Target, an FeS cluster biogenesis domain-containing protein from Lactobacillus: MTDLKTISINVKDEAKAIIAKHVKPGQVVLLTLDDGSNKYSTQGGTCTIGADFQLVVVDKQDPAYDIVLENNAGFEMYTSSDEMAFLTDGLVLNARNALISLSDNSGIIDGAVSVNEYHPHALTAEEMKAGKTC

Starting antibody Fv: VH: QVQLVQSGAEVKKPGSSVKVSCKASGYTFTDKDISWVRQAPGQGLEYLGIINSEYGITNYNEKFKGRVTITADKSTSTAYMELSSLRSEDTAVYYCARSGSKLDPEERGMSVWGQGTMVTVSS VL: DVVMTQSPLSLPVTLGQPASISCRSSQSLLEFSDDSNLYWFQQRPGQSPRRLIYEASNRSSGVPDRFSGSGSGTDFTLKISRVEAEDVGVYYCMQREFTPPTFGQGTKLEIK

A model of the two together, with the target as the first chain:
């Protein structure tokens, strides 16, 4: 449905190609913080100044991620208000040398955005705390 | 049609604060960011920061962090920039500028500017 | 912060002749992408800046085709094929690859 809040994201060709390798028909892409604040996180905090992000491929939309990322790449993409707390408008996913970056109208936000495939075997809170930190 | 109209000139004493307004019209205010840039007399342009008008999220030039506050009022389609602990070096024309969130690259990069607000700091 | 260096800083030009303004960045603007987040602005006397060029080479709507931008990485150029009286003003480049966005010092274009 198009009634959800919608934010535009420009997915550039190299970034599209990288993400597409992970996305099967019917799957959804989530833009998530990778800081231990959610079930998709691979670490318990950030190792850099600012927020760490990732793109997570899931089998179906997660209701907690109710902001639609309208894009030019044909992906079904979502994020949440938690992620938007770190971002202005003018979102771009770009790539160089197979490394994805996320930027907004203020410039680069995260120079190293990973693409991860989520497996439904959910991590416990203890497993998430054990994730790498700096 | 698309306009950013700023508040009038201000004269301030060192140590005080100034708050400049930027009223947007001709588009949906919450769809676009507002940036603030200043220009000291006879000098170049200097970026202060940006606000997401929908969510109120800001990103400041670290040079001004702690002294600059950028806010937005969705009900009046107006962004504000407040600079505190003013010094004579803060004498400048202060501009607001709009950056879009559309998938069109032309919308980004300060595509529309306000008329500027002269702020003079003198003892 | 990324330093943007313009040359020349003062550019007197005979009416109808070409003009060329250089902008160099202290870091490559291809660090995270193949986009050039490089912009050119014109500020006529007593006016607000006006964007001429976005992403290094694309003219903004309403900008005459005598203006063109080129370059990538660290070296960028704004060209005016035939200078007109209305082109008098100061020209600034700006990068937006790295936070914060930064401007060049400006190039003042005058008619001889």
């Amino acid at each position: 449905m198009t009634d959800l809040k919608t934010i535009s994201i420009n997915v550039k060709d190299e970034a599209k190609a990288i993400i597409a390798k992970h996305v099967k028909p019917g799957q959804v892409v989530l833009l998530t913080l990778d800081d231990g604040s959610n079930k998709y996180s691979t670490q318990g905090g950030t190792c850099t100044i600012g927020a760490d992000f990732q793109l997570v491929v899931v089998d179906k939309q997660d209701p907690a991620y109710d902001i639609v990322l309208e894009n030019n790449a044909g992906f079904e993409m979502y994020t949440s208000s938690d992620e938007m707390a770190f971002l202005t408008d003018g979102l771009v996913l770009n790539a160089r040398n197979a490394l994805i970056s996320l930027s907004d109208n203020s410039g680069i936000i995260d120079g190293a955005v990973s693409v991860n495939e989520y497996h439904p075997h959910a991590l416990t809170a203890e497993e998430m705390k054990a994730g790498k930190t700096c | 049609q698309v306009q950013l109209v700023q508040s009038g000139a201000e004269v301030k004493k060192p140590g005080s604060s100034v708050k400049v307004s930027c009223k947007a019209s001709g588009y949906t205010f919450t769809d676009k960011d507002i940036s603030w840039v200043r220009q000291a007399p006879g000098q170049g342009l200097e970026y202060l920061g940006i606000i997401n008008s929908e969510y109120g999220i800001t990103n400041y030039n670290e040079k001004f962090k702690g002294r600059v506050t950028i806010t937005a009022d969705k009900s009046t389609s107006t962004a504000y920039m407040e600079l505190s602990s003013l010094r004579s070096e803060d004498t400048a024309v202060y501009y607001c500028a709009r950056s879009g969130s559309k998938l069109d690259p032309e919308e980004r990069g300060m595509s529309v500017w306000g008329q500027g607000t002269m702020v003079t700091v003198s003892s | 912060d990324v330093v943007m260096t313009q040359s020349p800083l003062s550019l007197p030009v005979t009416l109808g002749q070409p003009a060329s303004i250089s902008c160099r960045s202290s870091q490559s603007l291809l660090e995270f992408s193949d986009d050039s987040n490089l912009y050119w602005f014109q500020q006529r006397p007593g006016q607000s800046p006006r964007r001429l060029i976005y992403e290094a080479s694309n003219r903004s709507s309403g900008v005459p085709d005598r203006f063109s931008g080129s370059g990538s990485g660290t070296d960028f150029t704004l060209k005016i094929s035939r200078v007109e009286a209305e082109d008098v003003g100061v020209y600034y480049c700006m990068q937006r690859e790295f936070t914060p966005p930064t401007f060049g010092q400006g190039t003042k274009l005058e008619i001889k």

Binder residues carry H: or L: for the heavy or light chain, and target residues have no prefix. Numbering is sequential along each chain, not by an antibody scheme. All structures and effects here were predicted by modeling, and none was tested experimentally.

The site centered on the target loops around T88–G90 and D104–I109 and the strands beside them. In the starting model, H:D33 hydrogen-bonded to T88, N105 and the D89 backbone. CDR-H2 reached K5 and the helical residues M84 and A85, while CDR-H3 lay along S8–N10. The light chain met K12, N94, R96 and the loop around I108. This design was the first incumbent, the best design so far, on which variants were built and against which they were judged.

The L:R96G variant's predicted affinity sank below the incumbent's. The CDR-L3 arginine had hydrogen-bonded to the D104 backbone. Glycine left no side chain to fill that space and may have loosened the loop, but the variant could not be placed reliably on the target, so this remained an inference.

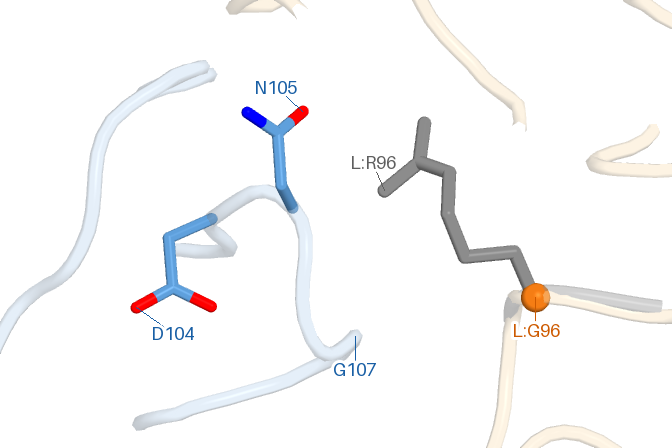
L:R96G overlaid on the earlier pose, with the old side chain in gray, the new residue in orange, and target D104, N105 and G107 in blue. Each close-up shows one of several predicted models, with close polar atoms joined by dashes; the text counts only contacts that most of the models share.

H:I50T+L:F32Q, compared with the incumbent, was predicted to reduce affinity. H:I50 had rested against N105, and L:F32 against S101, I108 and G111, with its backbone bonded to S101. The new binding geometry was uncertain. Both mutations traded hydrophobic surface for smaller polar groups, so lost packing at either position was a plausible cause.

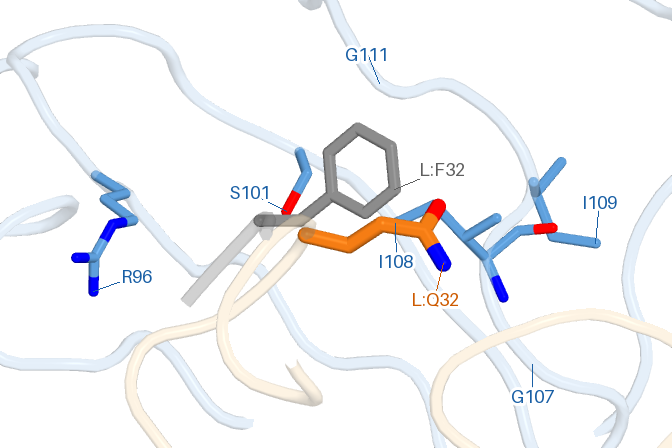
L:F32Q overlaid on the earlier pose, near target S101, I108 and G111.

L:E31R made modeled binding weaker. The CDR-L1 glutamate had only grazed target R96, and no dependable pose emerged for the variant. Reversing the charge beside a target arginine may have turned a mild attraction into repulsion.

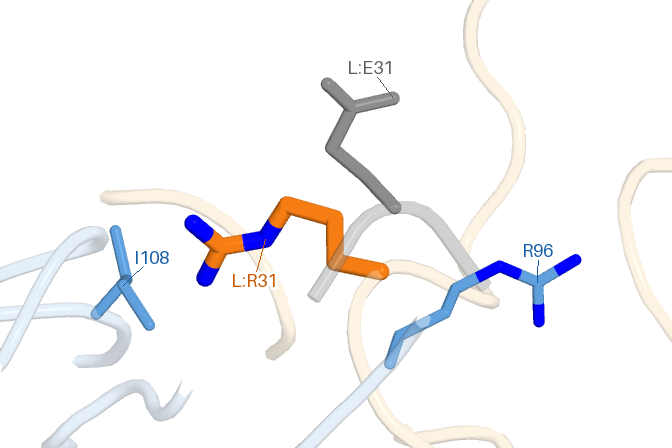
L:E31R overlaid on the earlier pose, beside target R96 and I108.

Quick pass on H:Y55F+H:S99G+L:L30G: it seemed to hurt predicted binding. H:Y55 had lain against K5, I7 and M84, H:S99 had touched N105, and the L:L30 backbone had bonded to target R96. The added glycines might have made their loops too flexible, but the variant's contacts were unresolved and no single mutation could be blamed.

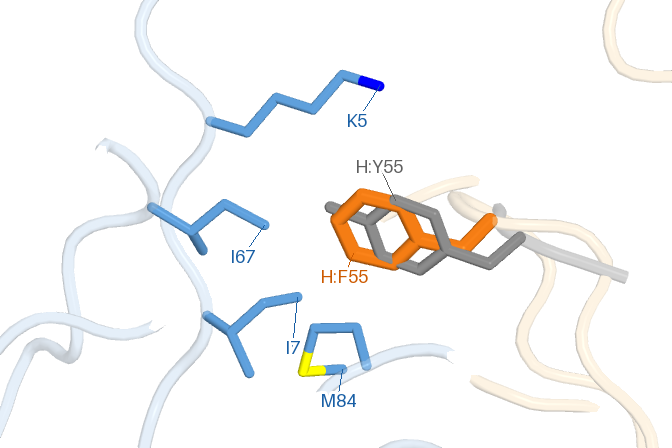
H:Y55F with target K5, I7, I67 and M84.

The computed outcome of L:T99R was a large gain in binding. Threonine at this CDR-L3 position had hydrogen-bonded to the backbones of S106 and I108. Arginine formed a salt bridge with D104, hydrogen-bonded to S106 and lay along S106 and G107. Its length and positive charge apparently suited this acidic loop. Elsewhere, H:L103 met N72 and L:E97 settled against I108, while H:N59 left S106. L:T99R was carried forward.

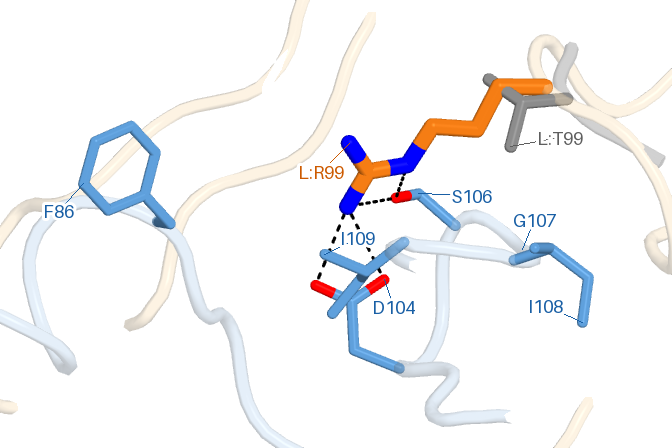
L:T99R with target D104, S106, G107 and I108.

Modeling suggested that, upon H:I57A+L:R96L, the binder gained affinity. In CDR-H2, H:I57 had contacted M84 and A85, whereas alanine sat against A85 and F86. L:L96 gave up the arginine's bond to the D104 backbone and leaned on S106.

Nearby, H:I50 reached T88, H:N52 bonded to the L87 backbone and H:E54 regained a salt bridge with K5, although the L:D35 bond to N94 and the L:E97 packing against I108 were lost. A smaller residue may have let CDR-H2 sit closer, while leucine, unlike glycine, kept some bulk in CDR-L3. Their contributions were not separated, and both joined the incumbent.

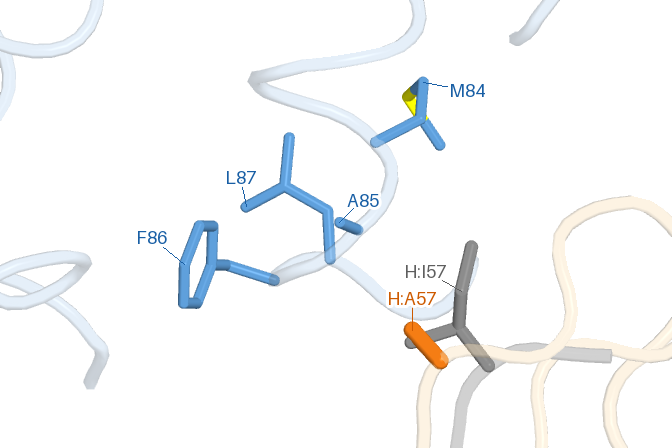
H:I57A with target M84, A85, F86 and L87.

The H:D33Y+H:A57F variant's predicted affinity fell far below the incumbent's. In CDR-H1, H:D33 had fitted against T88 and D89 and bonded to N105 and the D89 backbone. Tyrosine hydrogen-bonded to D89 but merely touched N105. H:F57 contacted I7, M84 and T88 instead of A85 and F86. H:N52 shifted from L87 and T88 to D89, and the H:E54 salt bridge broke. The large rings probably forced the heavy chain out of its close fit.

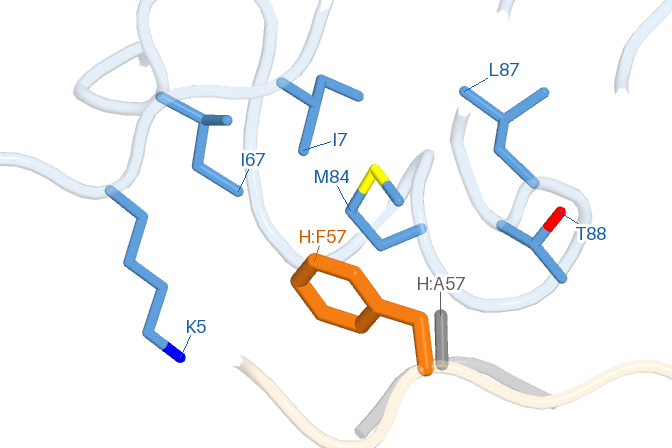
H:A57F near target I7, M84 and T88, with the previous binder overlaid on the new pose.

L:L30I was predicted to preserve the incumbent's affinity. Both residues bonded to target R96 through their backbone, which likely explained the tolerance for a similar side chain. The L:D35 bond to N94 returned without evident benefit, and leucine stayed.

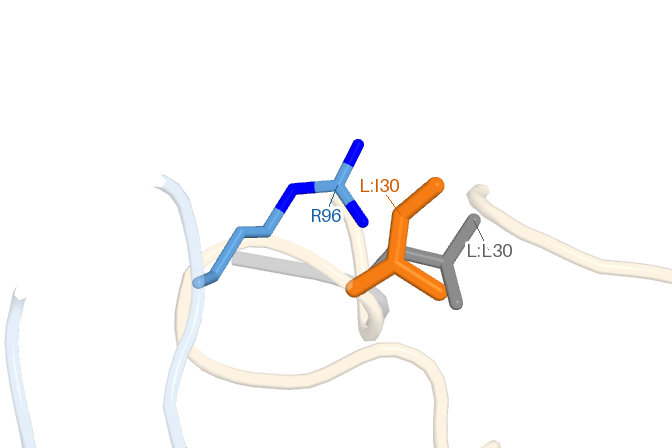
L:L30I beside target R96.

H:I50Y+L:L96S made computed binding much weaker. H:I50 had been seated against T88 and N105, but tyrosine contacted S106 instead. L:S96 only brushed N105–G107, where leucine had pressed against S106. The H:N52 bond to L87 and the H:A57 contact with F86 also disappeared. Too much bulk on one side of the N105 loop and too little on the other was a reasonable reading.

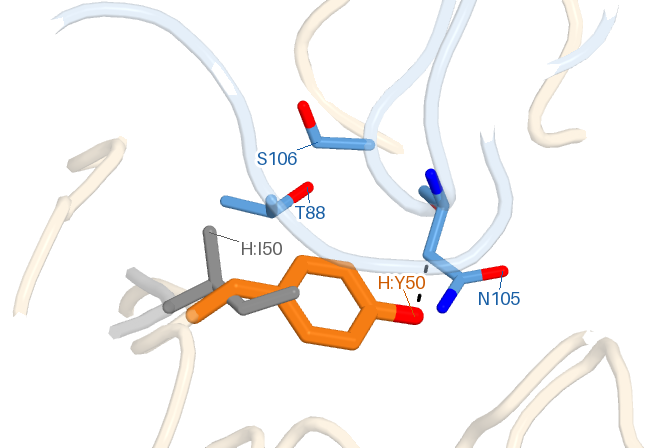
H:I50Y with target T88, N105 and S106.

Quick pass on H:D33L+H:G100N: it seemed to hurt predicted binding severely. Leucine still touched T88, D89 and N105 but could not make the aspartate's hydrogen bonds. In CDR-H3, the H:G100 backbone bond to N105 gave way to glancing contact with G90 and N105. H:I50 also left T88, and H:E54 lost K5. Nonpolar packing apparently could not replace the polar network, and asparagine may also have distorted the loop.

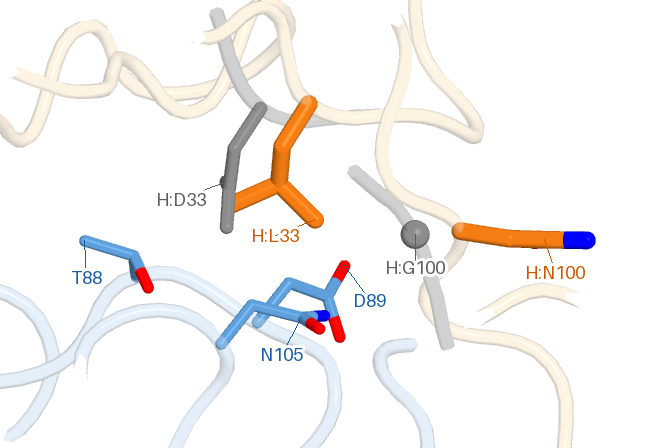
H:D33L+H:G100N with target T88, D89 and N105.

The modeled outcome of H:Y55F+H:S101P was no real change in binding. Phenylalanine kept the tyrosine's contacts with K5, I67 and M84 and added I7, suggesting that the ring mattered more than the hydroxyl. Proline, like the incumbent's serine, only skimmed S8, D89 and G90. Neither mutation was kept.

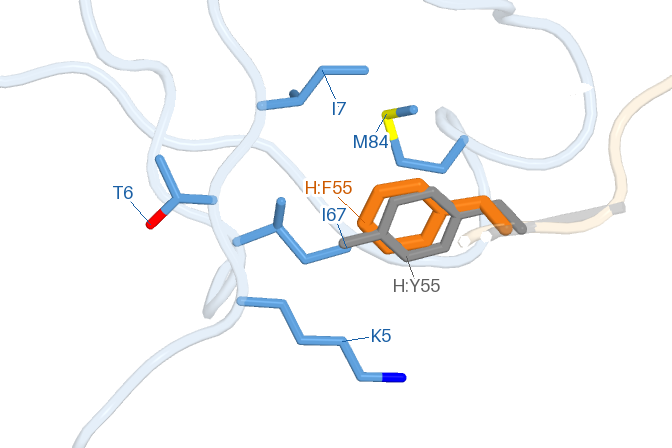
H:Y55F among target K5, T6, I7, I67 and M84.

Modeling suggested that, upon H:A57I+L:D34E, the binder lost affinity. Isoleucine kept A85 but lost F86, and its CDR-H2 neighbors lost contacts with T88, L87 and I67. L:D34 had sat at the fringe of K12 and N94. Glutamate bonded to N94 through its backbone but brought negative charge near E14. Crowding at the helix, charge repulsion or both could have been responsible.

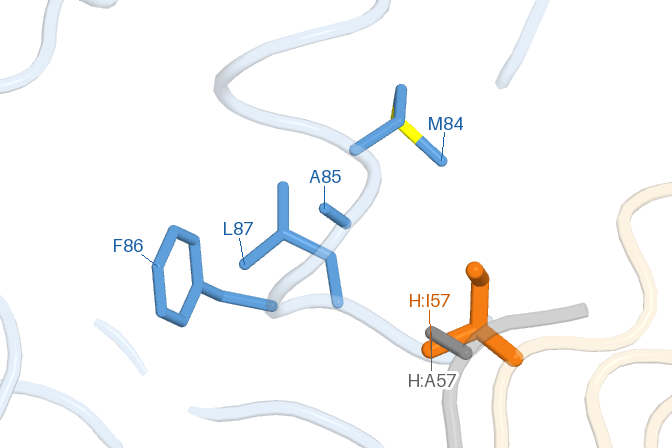
H:A57I with target M84, A85, F86 and L87.

The H:D33S variant's predicted affinity dropped below the incumbent's. Serine retained the hydrogen bond to N105 but lost the bond to the D89 backbone and the packing against T88 and D89. As a single mutation, it showed that the model preferred aspartate despite the nearby acidic D89, probably because serine was too short to span these partners.

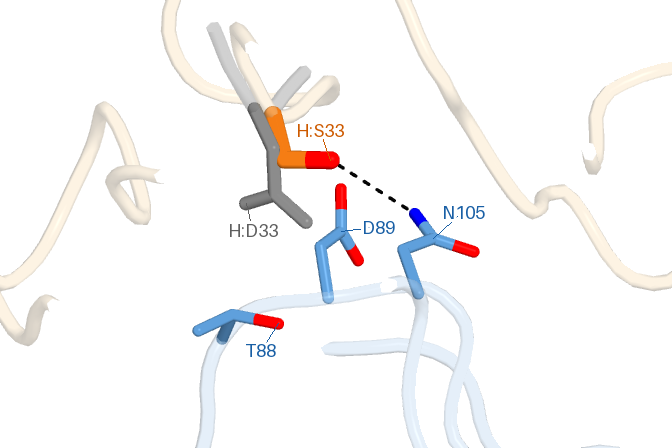
H:D33S with target T88, D89 and N105.

H:S53P+H:A57S+H:K102G, compared with the incumbent, was predicted to enhance affinity. Where alanine had touched A85 and F86, H:S57 kept A85 and hydrogen-bonded to the backbones of M84 and L87. Neither serine nor proline at H:53 made a lasting target contact, so any effect there was presumably indirect. H:G102 kept the backbone bond to N10 but shed the lysine's packing against N10, G90 and V92.

Within CDR-H3, H:G100 gained a backbone bond to G90, and H:R108 traded its N105 bond for contact with V92. The H:I50 contact with T88 and the H:N52 bond to L87 were lost. A small hydroxyl meeting exposed backbone could explain the gain, as could reshaped loops. All three mutations were kept.

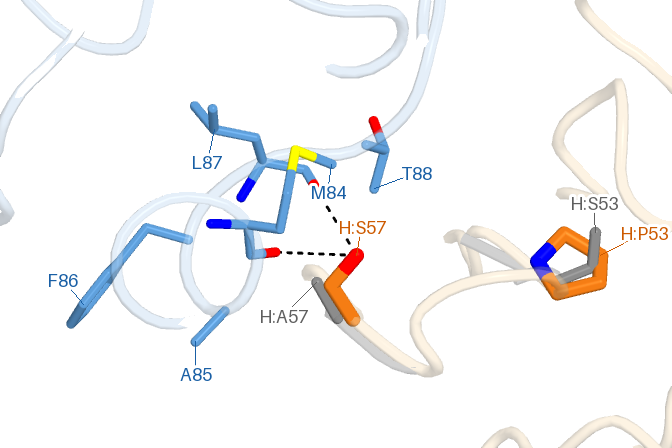
H:A57S+H:S53P with target M84, A85, F86, L87 and T88.

The best design overall carried H:S53P+H:I57S+H:K102G+L:R96L+L:T99R and was predicted to bind far better than the start.

Final Fv: VH: QVQLVQSGAEVKKPGSSVKVSCKASGYTFTDKDISWVRQAPGQGLEYLGIINPEYGSTNYNEKFKGRVTITADKSTSTAYMELSSLRSEDTAVYYCARSGSGLDPEERGMSVWGQGTMVTVSS VL: DVVMTQSPLSLPVTLGQPASISCRSSQSLLEFSDDSNLYWFQQRPGQSPRRLIYEASNRSSGVPDRFSGSGSGTDFTLKISRVEAEDVGVYYCMQLEFRPPTFGQGTKLEIK

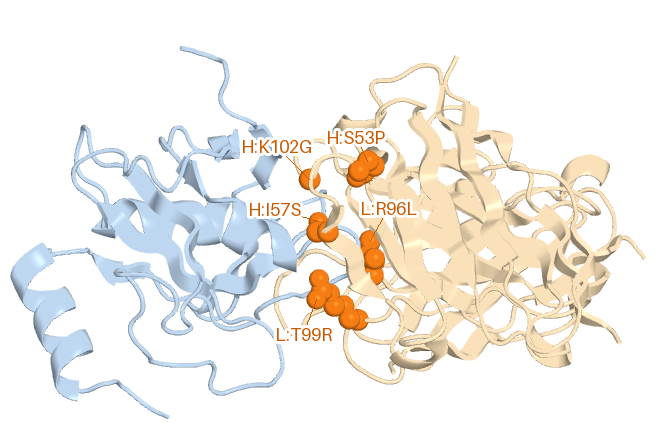
The whole final complex, with the target in pale blue, the binder in pale orange and the side chains that differ from the start as orange spheres.

The predictions favored a binder fitted closely around T88–G90 and D104–I109. The clearest single-position preferences were arginine at L:99, reaching D104, and aspartate at H:33, linking T88, D89 and N105. Combined mutations suggested a small residue at H:57, ideally a serine able to bond to the M84 and L87 backbones, along with medium aliphatic side chains at H:50 and L:96 and glycine at H:100. At the edges, aromatic rings at H:55 and L:32 covered the patches around M84 and I108, H:L103 lay along S8–N10, and H:E54, L:D35 and L:D34 paired with target K5, K12 and R96, respectively.

The predictions disfavored variants with large rings at H:33, H:50 or H:57, lost hydrogen bonding at H:33, a very small residue at L:96, or arginine at L:31 beside target R96.